# Fitting a nanobody to a Micromonosporaceae membrane protein

The surface this nanobody covers, on a membrane protein from Micromonosporaceae, has two characters. An acidic loop and the strands flanking it offer charged and polar groups, while nearby strands expose hydrophobic side chains and stretches of backbone.

Target sequence: MKRSLASIALMGATVMLMSACQKTATGPLETRYELTGDAQATVTPSITSVDDSGEPRTVTEEKANVPWSQLLVINQGETVLEATPSKGALACRIVVEKKEVAKVTGASGQKVTCKAGVGE

Starting nanobody: EVQLVESGGGLVQAGGSLRLSCAASGSTGGSYIMRWYRQAPGKQRELVASINRRGRTYYVDSVKGRFTISRDNAENTLYLQMNSLKPEDTAVYYCWDESSSHLFKIYWGQGTQVTVSS

A model of the two together, with the target as the first chain:
């Protein structure tokens, strides 16, 4: 028996997709995007996602204060949050259905990029 | 501020048809994506169909070929034509909108009941 062991998690194990972790979520998933950093900094956040039909979409807010957060409801696909702080260090974070799936902390002044796959 | 009002639900025999409508008001910019969801008793709310600003559609497998989503761009109204209805389609159906005039804002309707008797 053996065939597969055990936890399916093991198939490929290498898990590239953690999609096994997102296993059976149906319907679009609540996806929260966060930026934190110097309270006096501003950012121009950019979110790229894929809509239900598979078409990509990027939305950019012109100038926002930190901390900043936003919510989208994404069926599936890759999503990316990018931002550059006006000063200080910035951290980005993506949370899908209350589970953190990406977090990056940049050096002072540096752009941060968080990427995640949703619903795979 | 966007308000969504669904109508068109009701009781129908299996094999019958219903047409749901959702009127969106309070915004003149329209919508990026509009969707229909449904929630059957004891189950989680699930996506049924969606349509984007360019008219491209998506359907879950269980309704493909039976349901048709459409929108009236001038009136910002969303429709769901439901044909060949089955008892399994019984649920509260919800309209969902992501406003283009209020980026990153998501709105839900209050729902309309669809009951399909066998």
């Amino acid at each position: 028996m053996k065939r597969s062991l055990a936890s399916i998690a093991l198939m490929g194990a290498t898990v590239m997709l953690m999609s096994a972790c997102q296993k059976t979520a149906t319907g679009p998933l609540e996806t929260r995007y966060e930026l934190t950093g110097d309270a006096q900094a501003t950012v121009t956040p950019s979110i790229t996602s894929v809509d239900d039909s598979g078409e990509p979409r990027t939305v950019t807010e012109e100038k926002a204060n930190v901390p900043w957060s936003q919510l989208l409801v994404i069926n599936q696909g890759e999503t990316v949050l990018e931002a550059t702080p006006s000063k200080g260090a910035l951290a980005c974070r993506i949370v899908v259905e209350k589970k953190e799936v990406a977090k990056v902390t940049g050096a002072s002044g540096q752009k941060v990029t968080c990427k995640a796959g949703v619903g795979e | 501020e966007v308000q969504l009002v669904e109508s068109g639900g009701g009781l129908v025999q299996a094999g019958g048809s219903l047409r749901l409508s959702c009127a969106a008001s309070g915004s003149t910019g329209g919508s990026y994506i509009m969707r229909w969801y449904r929630q059957a008793p004891g189950k989680q709310r699930e996506l049924v169909a969606s349509i984007n600003r360019r008219g491209r559609t998506y359907y879950v497998d269980s309704v493909k070929g039976r349901f048709t989503i459409s929108r009236d761009n001038a009136e910002n109204t969303l429709y769901l034509q439901m044909n060949s209805l089955k008892p399994e389609d019984t649920a509260v159906y919800y309209c969902w909108d992501e406003s283009s005039s209020h980026l990153f804002k998501i709105y839900w309707g209050q729902g309309t009941q669809v009951t399909v008797s066998s």

Numbering runs sequentially along each chain, without an antibody scheme. All structures and binding changes here are computed, and none is measured in the lab. Each mutant is made from the working design, the best so far, and compared with it.

## 1. N to E at position 52

The binder's N52, in CDR2, hydrogen-bonds to target D51 and S53. The mutation is predicted to destabilize the complex, and no reliable pose emerges. Glutamate cannot donate hydrogen bonds as the amide does, and its charge probably repels the acidic loop.

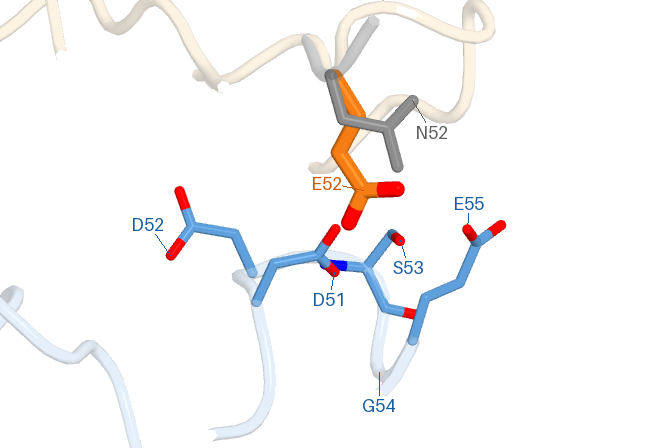
N to E at position 52, overlaid on the earlier pose near target D51, S53 and E55, with the old side chain gray, the new one orange and the target blue. Here and below, any dashes link polar atoms that lie close in one sampled model; the description keeps to bonds found in a majority of the models.

## 2. R to N at position 35

In CDR1, R35 lies against target P28, forms a salt bridge with D52 and hydrogen-bonds to the V73 backbone. The mutant's modelled hold is far looser than the working design's, with no dependable placement. Asparagine likely lacks both the reach and the charge for these contacts.

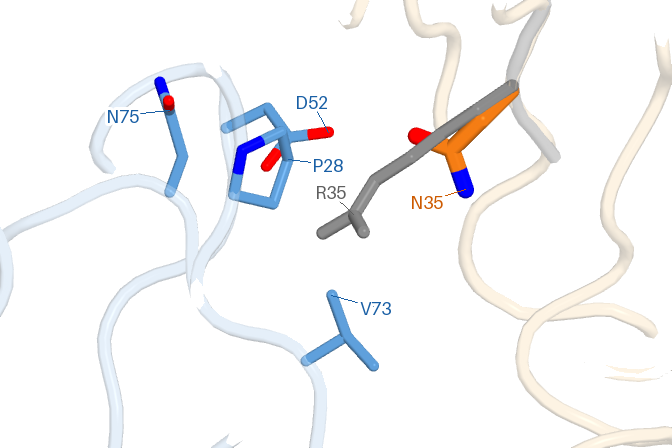
R to N at position 35, overlaid on the earlier pose near target P28, D52 and V73.

## 3. E to R at position 98, L to Y at position 103

In CDR3, E98 pairs with target R57 and L103 rests on target V59. Together the mutations shift predicted binding very unfavorably, leaving the pose uncertain. Facing one arginine with another is a plausible cause, but the tyrosine's effect cannot be separated.

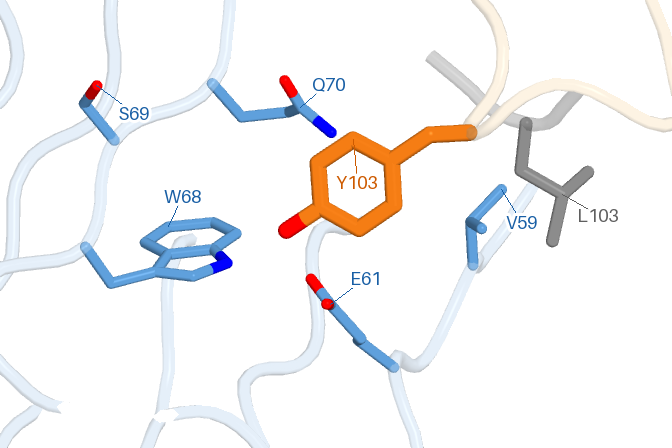
L to Y at position 103, overlaid on the earlier pose near target V59, E61 and Q70.

## 4. Y to G at position 58

The CDR2 ring of Y58 leans on target D52. With glycine introduced, predicted affinity falls sharply and the docking becomes unreliable. Removing the side chain probably uncovers D52 and makes the binder's backbone more flexible.

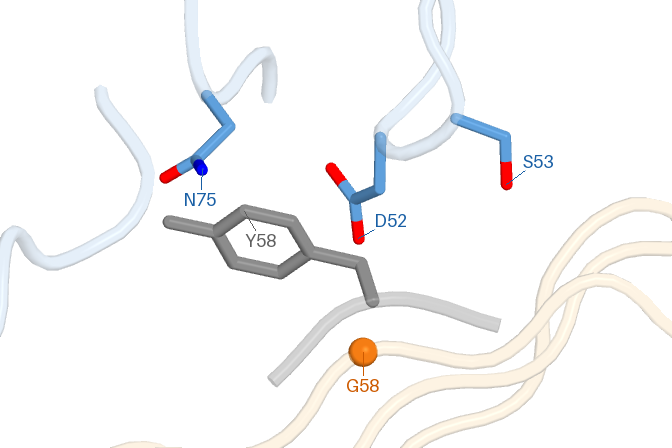
Y to G at position 58, near target D52, S53 and N75.

## 5. I to R at position 106

I106, in CDR3, touches target L72 and V73. The mutation is predicted to stabilize the complex, and this mutant becomes the working design. R106 lies along target L71 and V73 and hydrogen-bonds to the L71 backbone. Its long stem apparently preserves nonpolar contact while its tip adds a polar anchor.

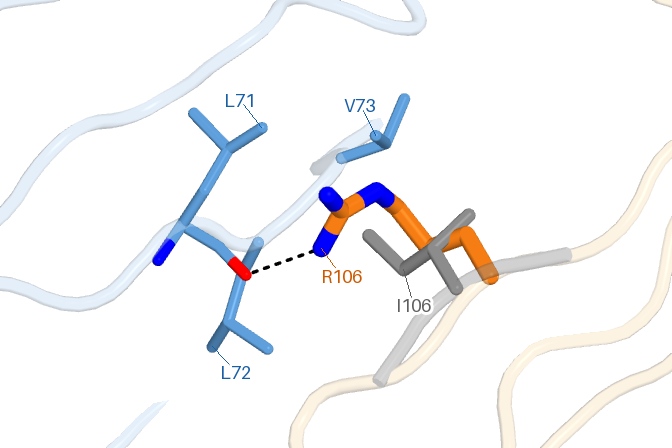
I to R at position 106, beside target L71, L72 and V73.

## 6. S to N at position 50

S50, in CDR2, sits against target D52 and hydrogen-bonds to it. The mutant's computed grip is much weaker, and its position is unresolved. Asparagine can also donate hydrogen bonds, so the likelier problem is its greater size.

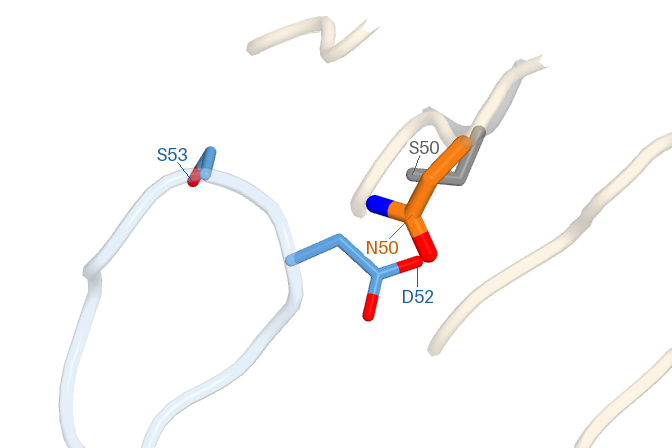
S to N at position 50, overlaid on the earlier pose near target D52 and S53.

## 7. R to E at position 56

The binder's R56, in CDR2, only grazes target S53 and E55 in the working design. Glutamate shifts predicted binding strongly for the worse, and no trustworthy pose remains. Charge acts at a distance, so even a peripheral carboxylate may be repelled by E55.

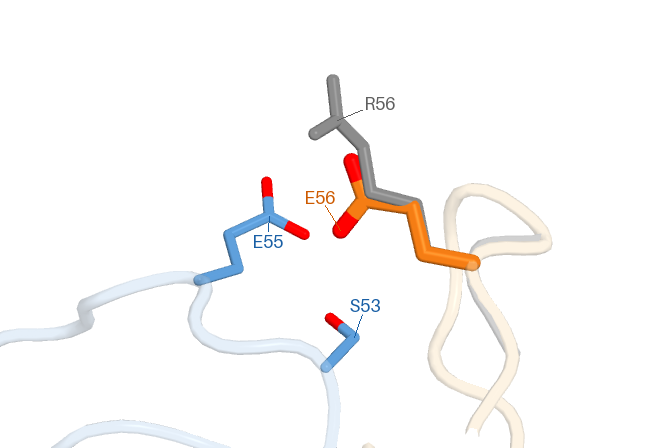
R to E at position 56, overlaid on the earlier pose near target S53 and E55.

## 8. R to H at position 35

R35 still links target P28, D52 and the V73 backbone. With histidine, expected affinity drops steeply and the binder finds no clear placement. Shorter and mostly neutral, histidine probably cannot sustain the salt bridge.

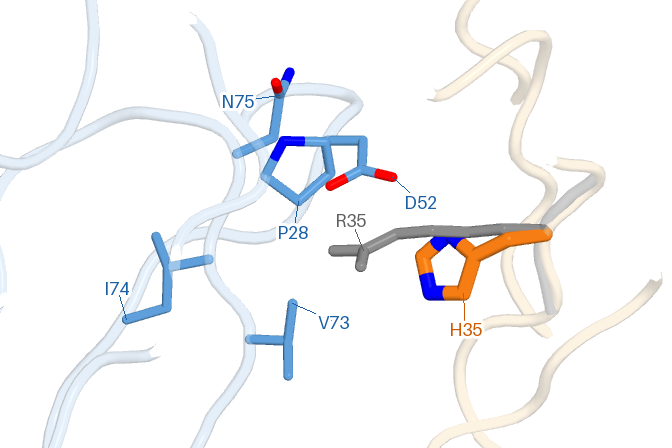
R to H at position 35, overlaid on the earlier pose near target P28, D52 and V73.

## 9. R to L at position 35

Leucine now replaces the arginine that contacts target P28, D52 and V73. The mutation greatly destabilizes the modelled complex, again leaving the pose in doubt. Amide, ring and hydrocarbon all fare poorly here, suggesting a need for arginine's combination of length and charge.

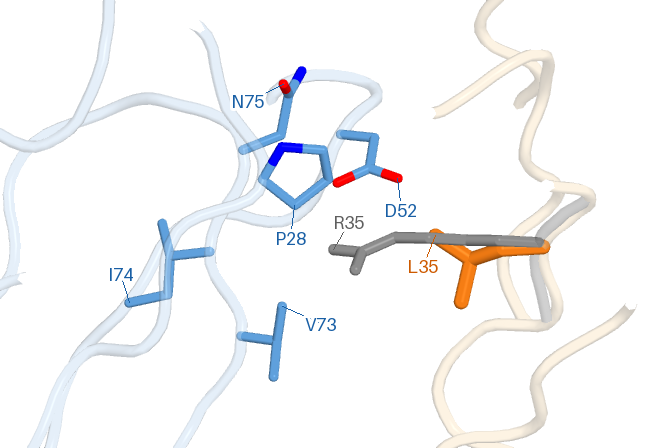
R to L at position 35, overlaid on the earlier pose near target P28, D52 and V73.

## 10. I to K at position 33

I33, in CDR1, rests against target D51. The mutant's predicted hold is far looser, with no convincing pose. Although lysine might seem a natural partner for aspartate, it may be crowded or stripped of water beside the binder's R35.

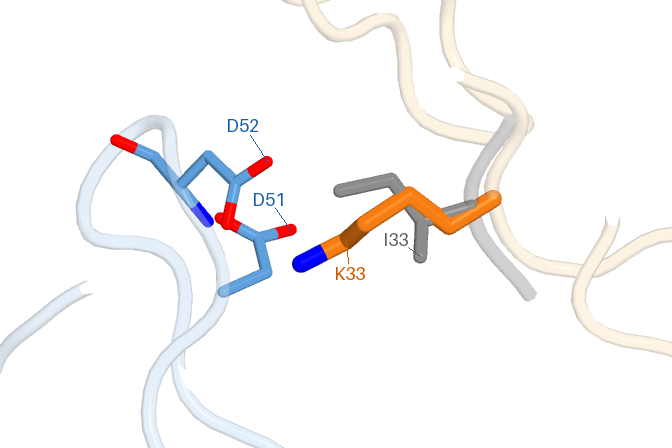
I to K at position 33, overlaid on the earlier pose near target D51 and D52.

## 11. I to L at position 33

The same isoleucine, in contact with target D51, becomes leucine. Predicted binding shifts favorably, and the working design now carries L33 with R106. Leucine merely brushes target D52, so contacts do not explain the gain. Its nonpolar shape may suit the binder's own packing better.

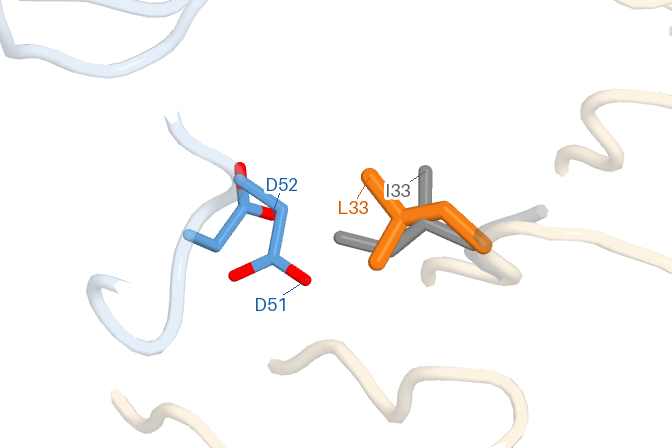
I to L at position 33, near target D51 and D52.

## 12. G to A at position 29

G29, in CDR1, has no lasting contact with the target. With alanine, predicted affinity holds roughly steady, and the mutation is not kept. A29 also stays clear of the target. Elsewhere, L103 loses touch with target V59, apparently at little cost.

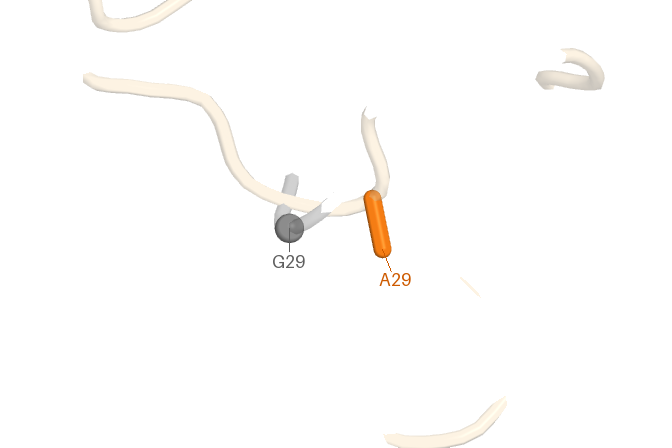
G to A at position 29, with no target residue close enough to draw.

## 13. N to V at position 52, Y to T at position 58

The binder's N52 now hydrogen-bonds to target D51 and E55, while Y58 covers target D52. The pair is predicted to destabilize the complex severely, and the pose is undetermined. Lost hydrogen bonds and a lost ring could each contribute, consistent with the earlier mutants at both positions.

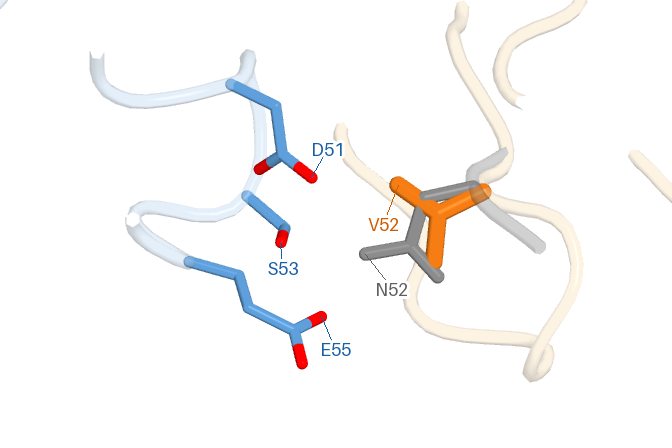
N to V at position 52, overlaid on the earlier pose near target D51, S53 and E55.

## 14. S to V at position 101

S101, in CDR3, makes no persistent target contact. The mutant's modelled hold is neither firmer nor looser, so serine stays. Valine finds no partner either, which probably explains the tolerance. The binder's R56 gains a salt bridge to target E55 without evident benefit.

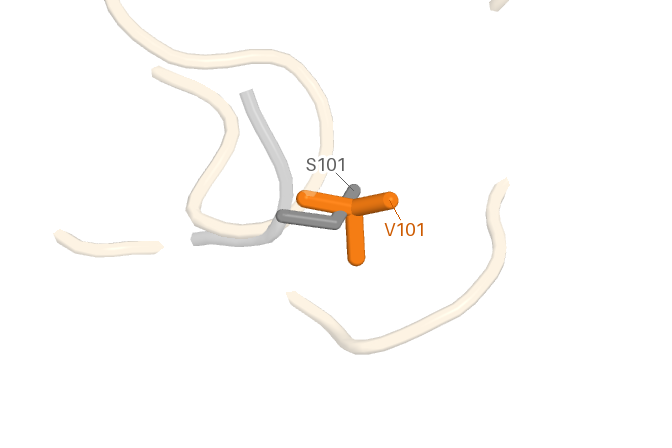
S to V at position 101, with no target residue close enough to draw.

## 15. L to M at position 103, F to I at position 104

In CDR3, L103 touches target V59, and F104 lies against target I47, Q70 and L72. The mutations shift computed binding favorably, and both enter the working design. M103 makes no consistent contact, while I104 meets target V59, Q70 and L72. Isoleucine may fit this patch better, though this mutant alone cannot assign credit.

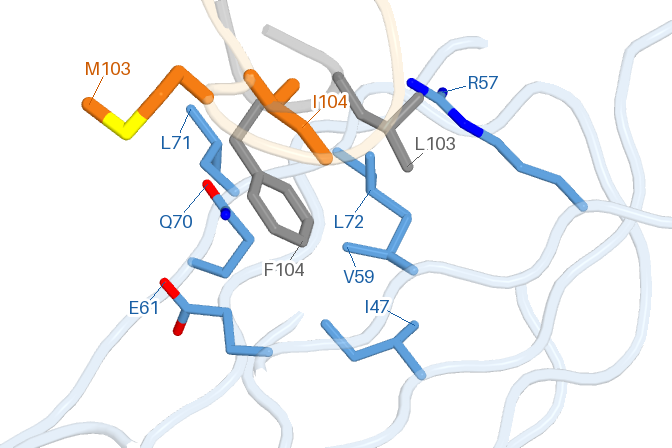
L to M at position 103 and F to I at position 104, near target I47, V59, Q70 and L72.

## 16. I to F at position 104

I104 sits on target V59, Q70 and L72. With phenylalanine restored, predicted affinity falls steeply. Yet the ring keeps those contacts and adds target I47, while M103 reaches target V59 and E61. More contact evidently need not mean a better fit. With M103 present, isoleucine is preferred, perhaps because it lets CDR3 settle with less strain.

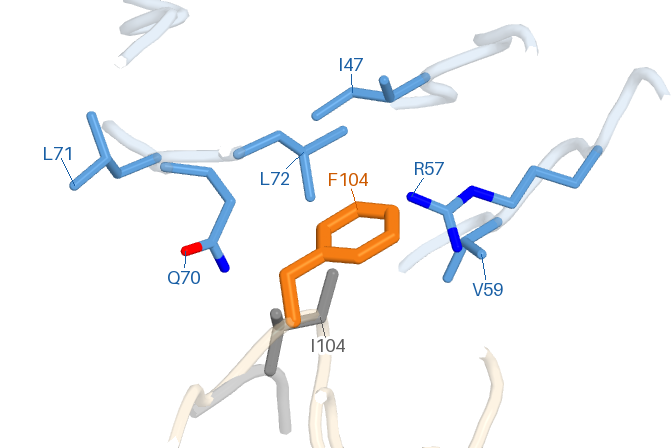
I to F at position 104, among target I47, V59, Q70 and L72.

## 17. Y to W at position 32, M to L at position 103

Y32, in CDR1, lies against target R57, while M103 has no stable partner. The mutations leave the complex's predicted stability about unchanged, and neither is kept. W32 touches target R57 and V59, and L103 skims Q70. Both positions seem tolerant, although opposing effects could cancel.

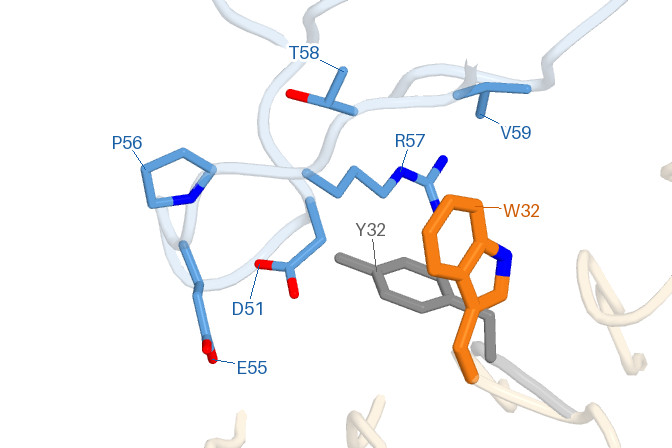
Y to W at position 32, near target R57 and V59.

## What this target wants from a binder

The best design comes from mutant 15 and carries L33, M103, I104 and R106. It has a confidently modelled interface and is predicted to bind far better than the starting nanobody.

Final nanobody: EVQLVESGGGLVQAGGSLRLSCAASGSTGGSYLMRWYRQAPGKQRELVASINRRGRTYYVDSVKGRFTISRDNAENTLYLQMNSLKPEDTAVYYCWDESSSHMIKRYWGQGTQVTVSS

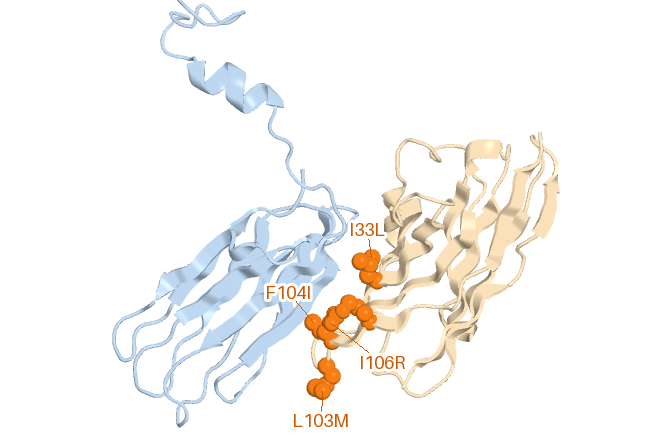
The final complex, with the target pale blue, the binder pale orange and side chains that differ from the start as orange spheres.

At the acidic loop, the predictions favor a long, positive R35, a small hydroxyl at S50 and the Y58 ring, all meeting target D52. The binder's N52 supplies hydrogen bonds to target D51 and E55, and its R54, never varied, pairs with E55. Position 33 does best with nonpolar leucine.

Along the strands, they favor compact, branched I104 on target V59, Q70 and L72, and R106 reaching the target's L71 backbone. The binder's E98 complements target R57, though it is only varied alongside another mutation. Binder positions 29 and 101, and perhaps 32 and 103, allow some latitude.

The predictions argue against acidic side chains at binder positions 52 and 56, shorter replacements for R35, asparagine at 50, lysine at 33, removal of the ring at 58, and phenylalanine at 104 beside M103.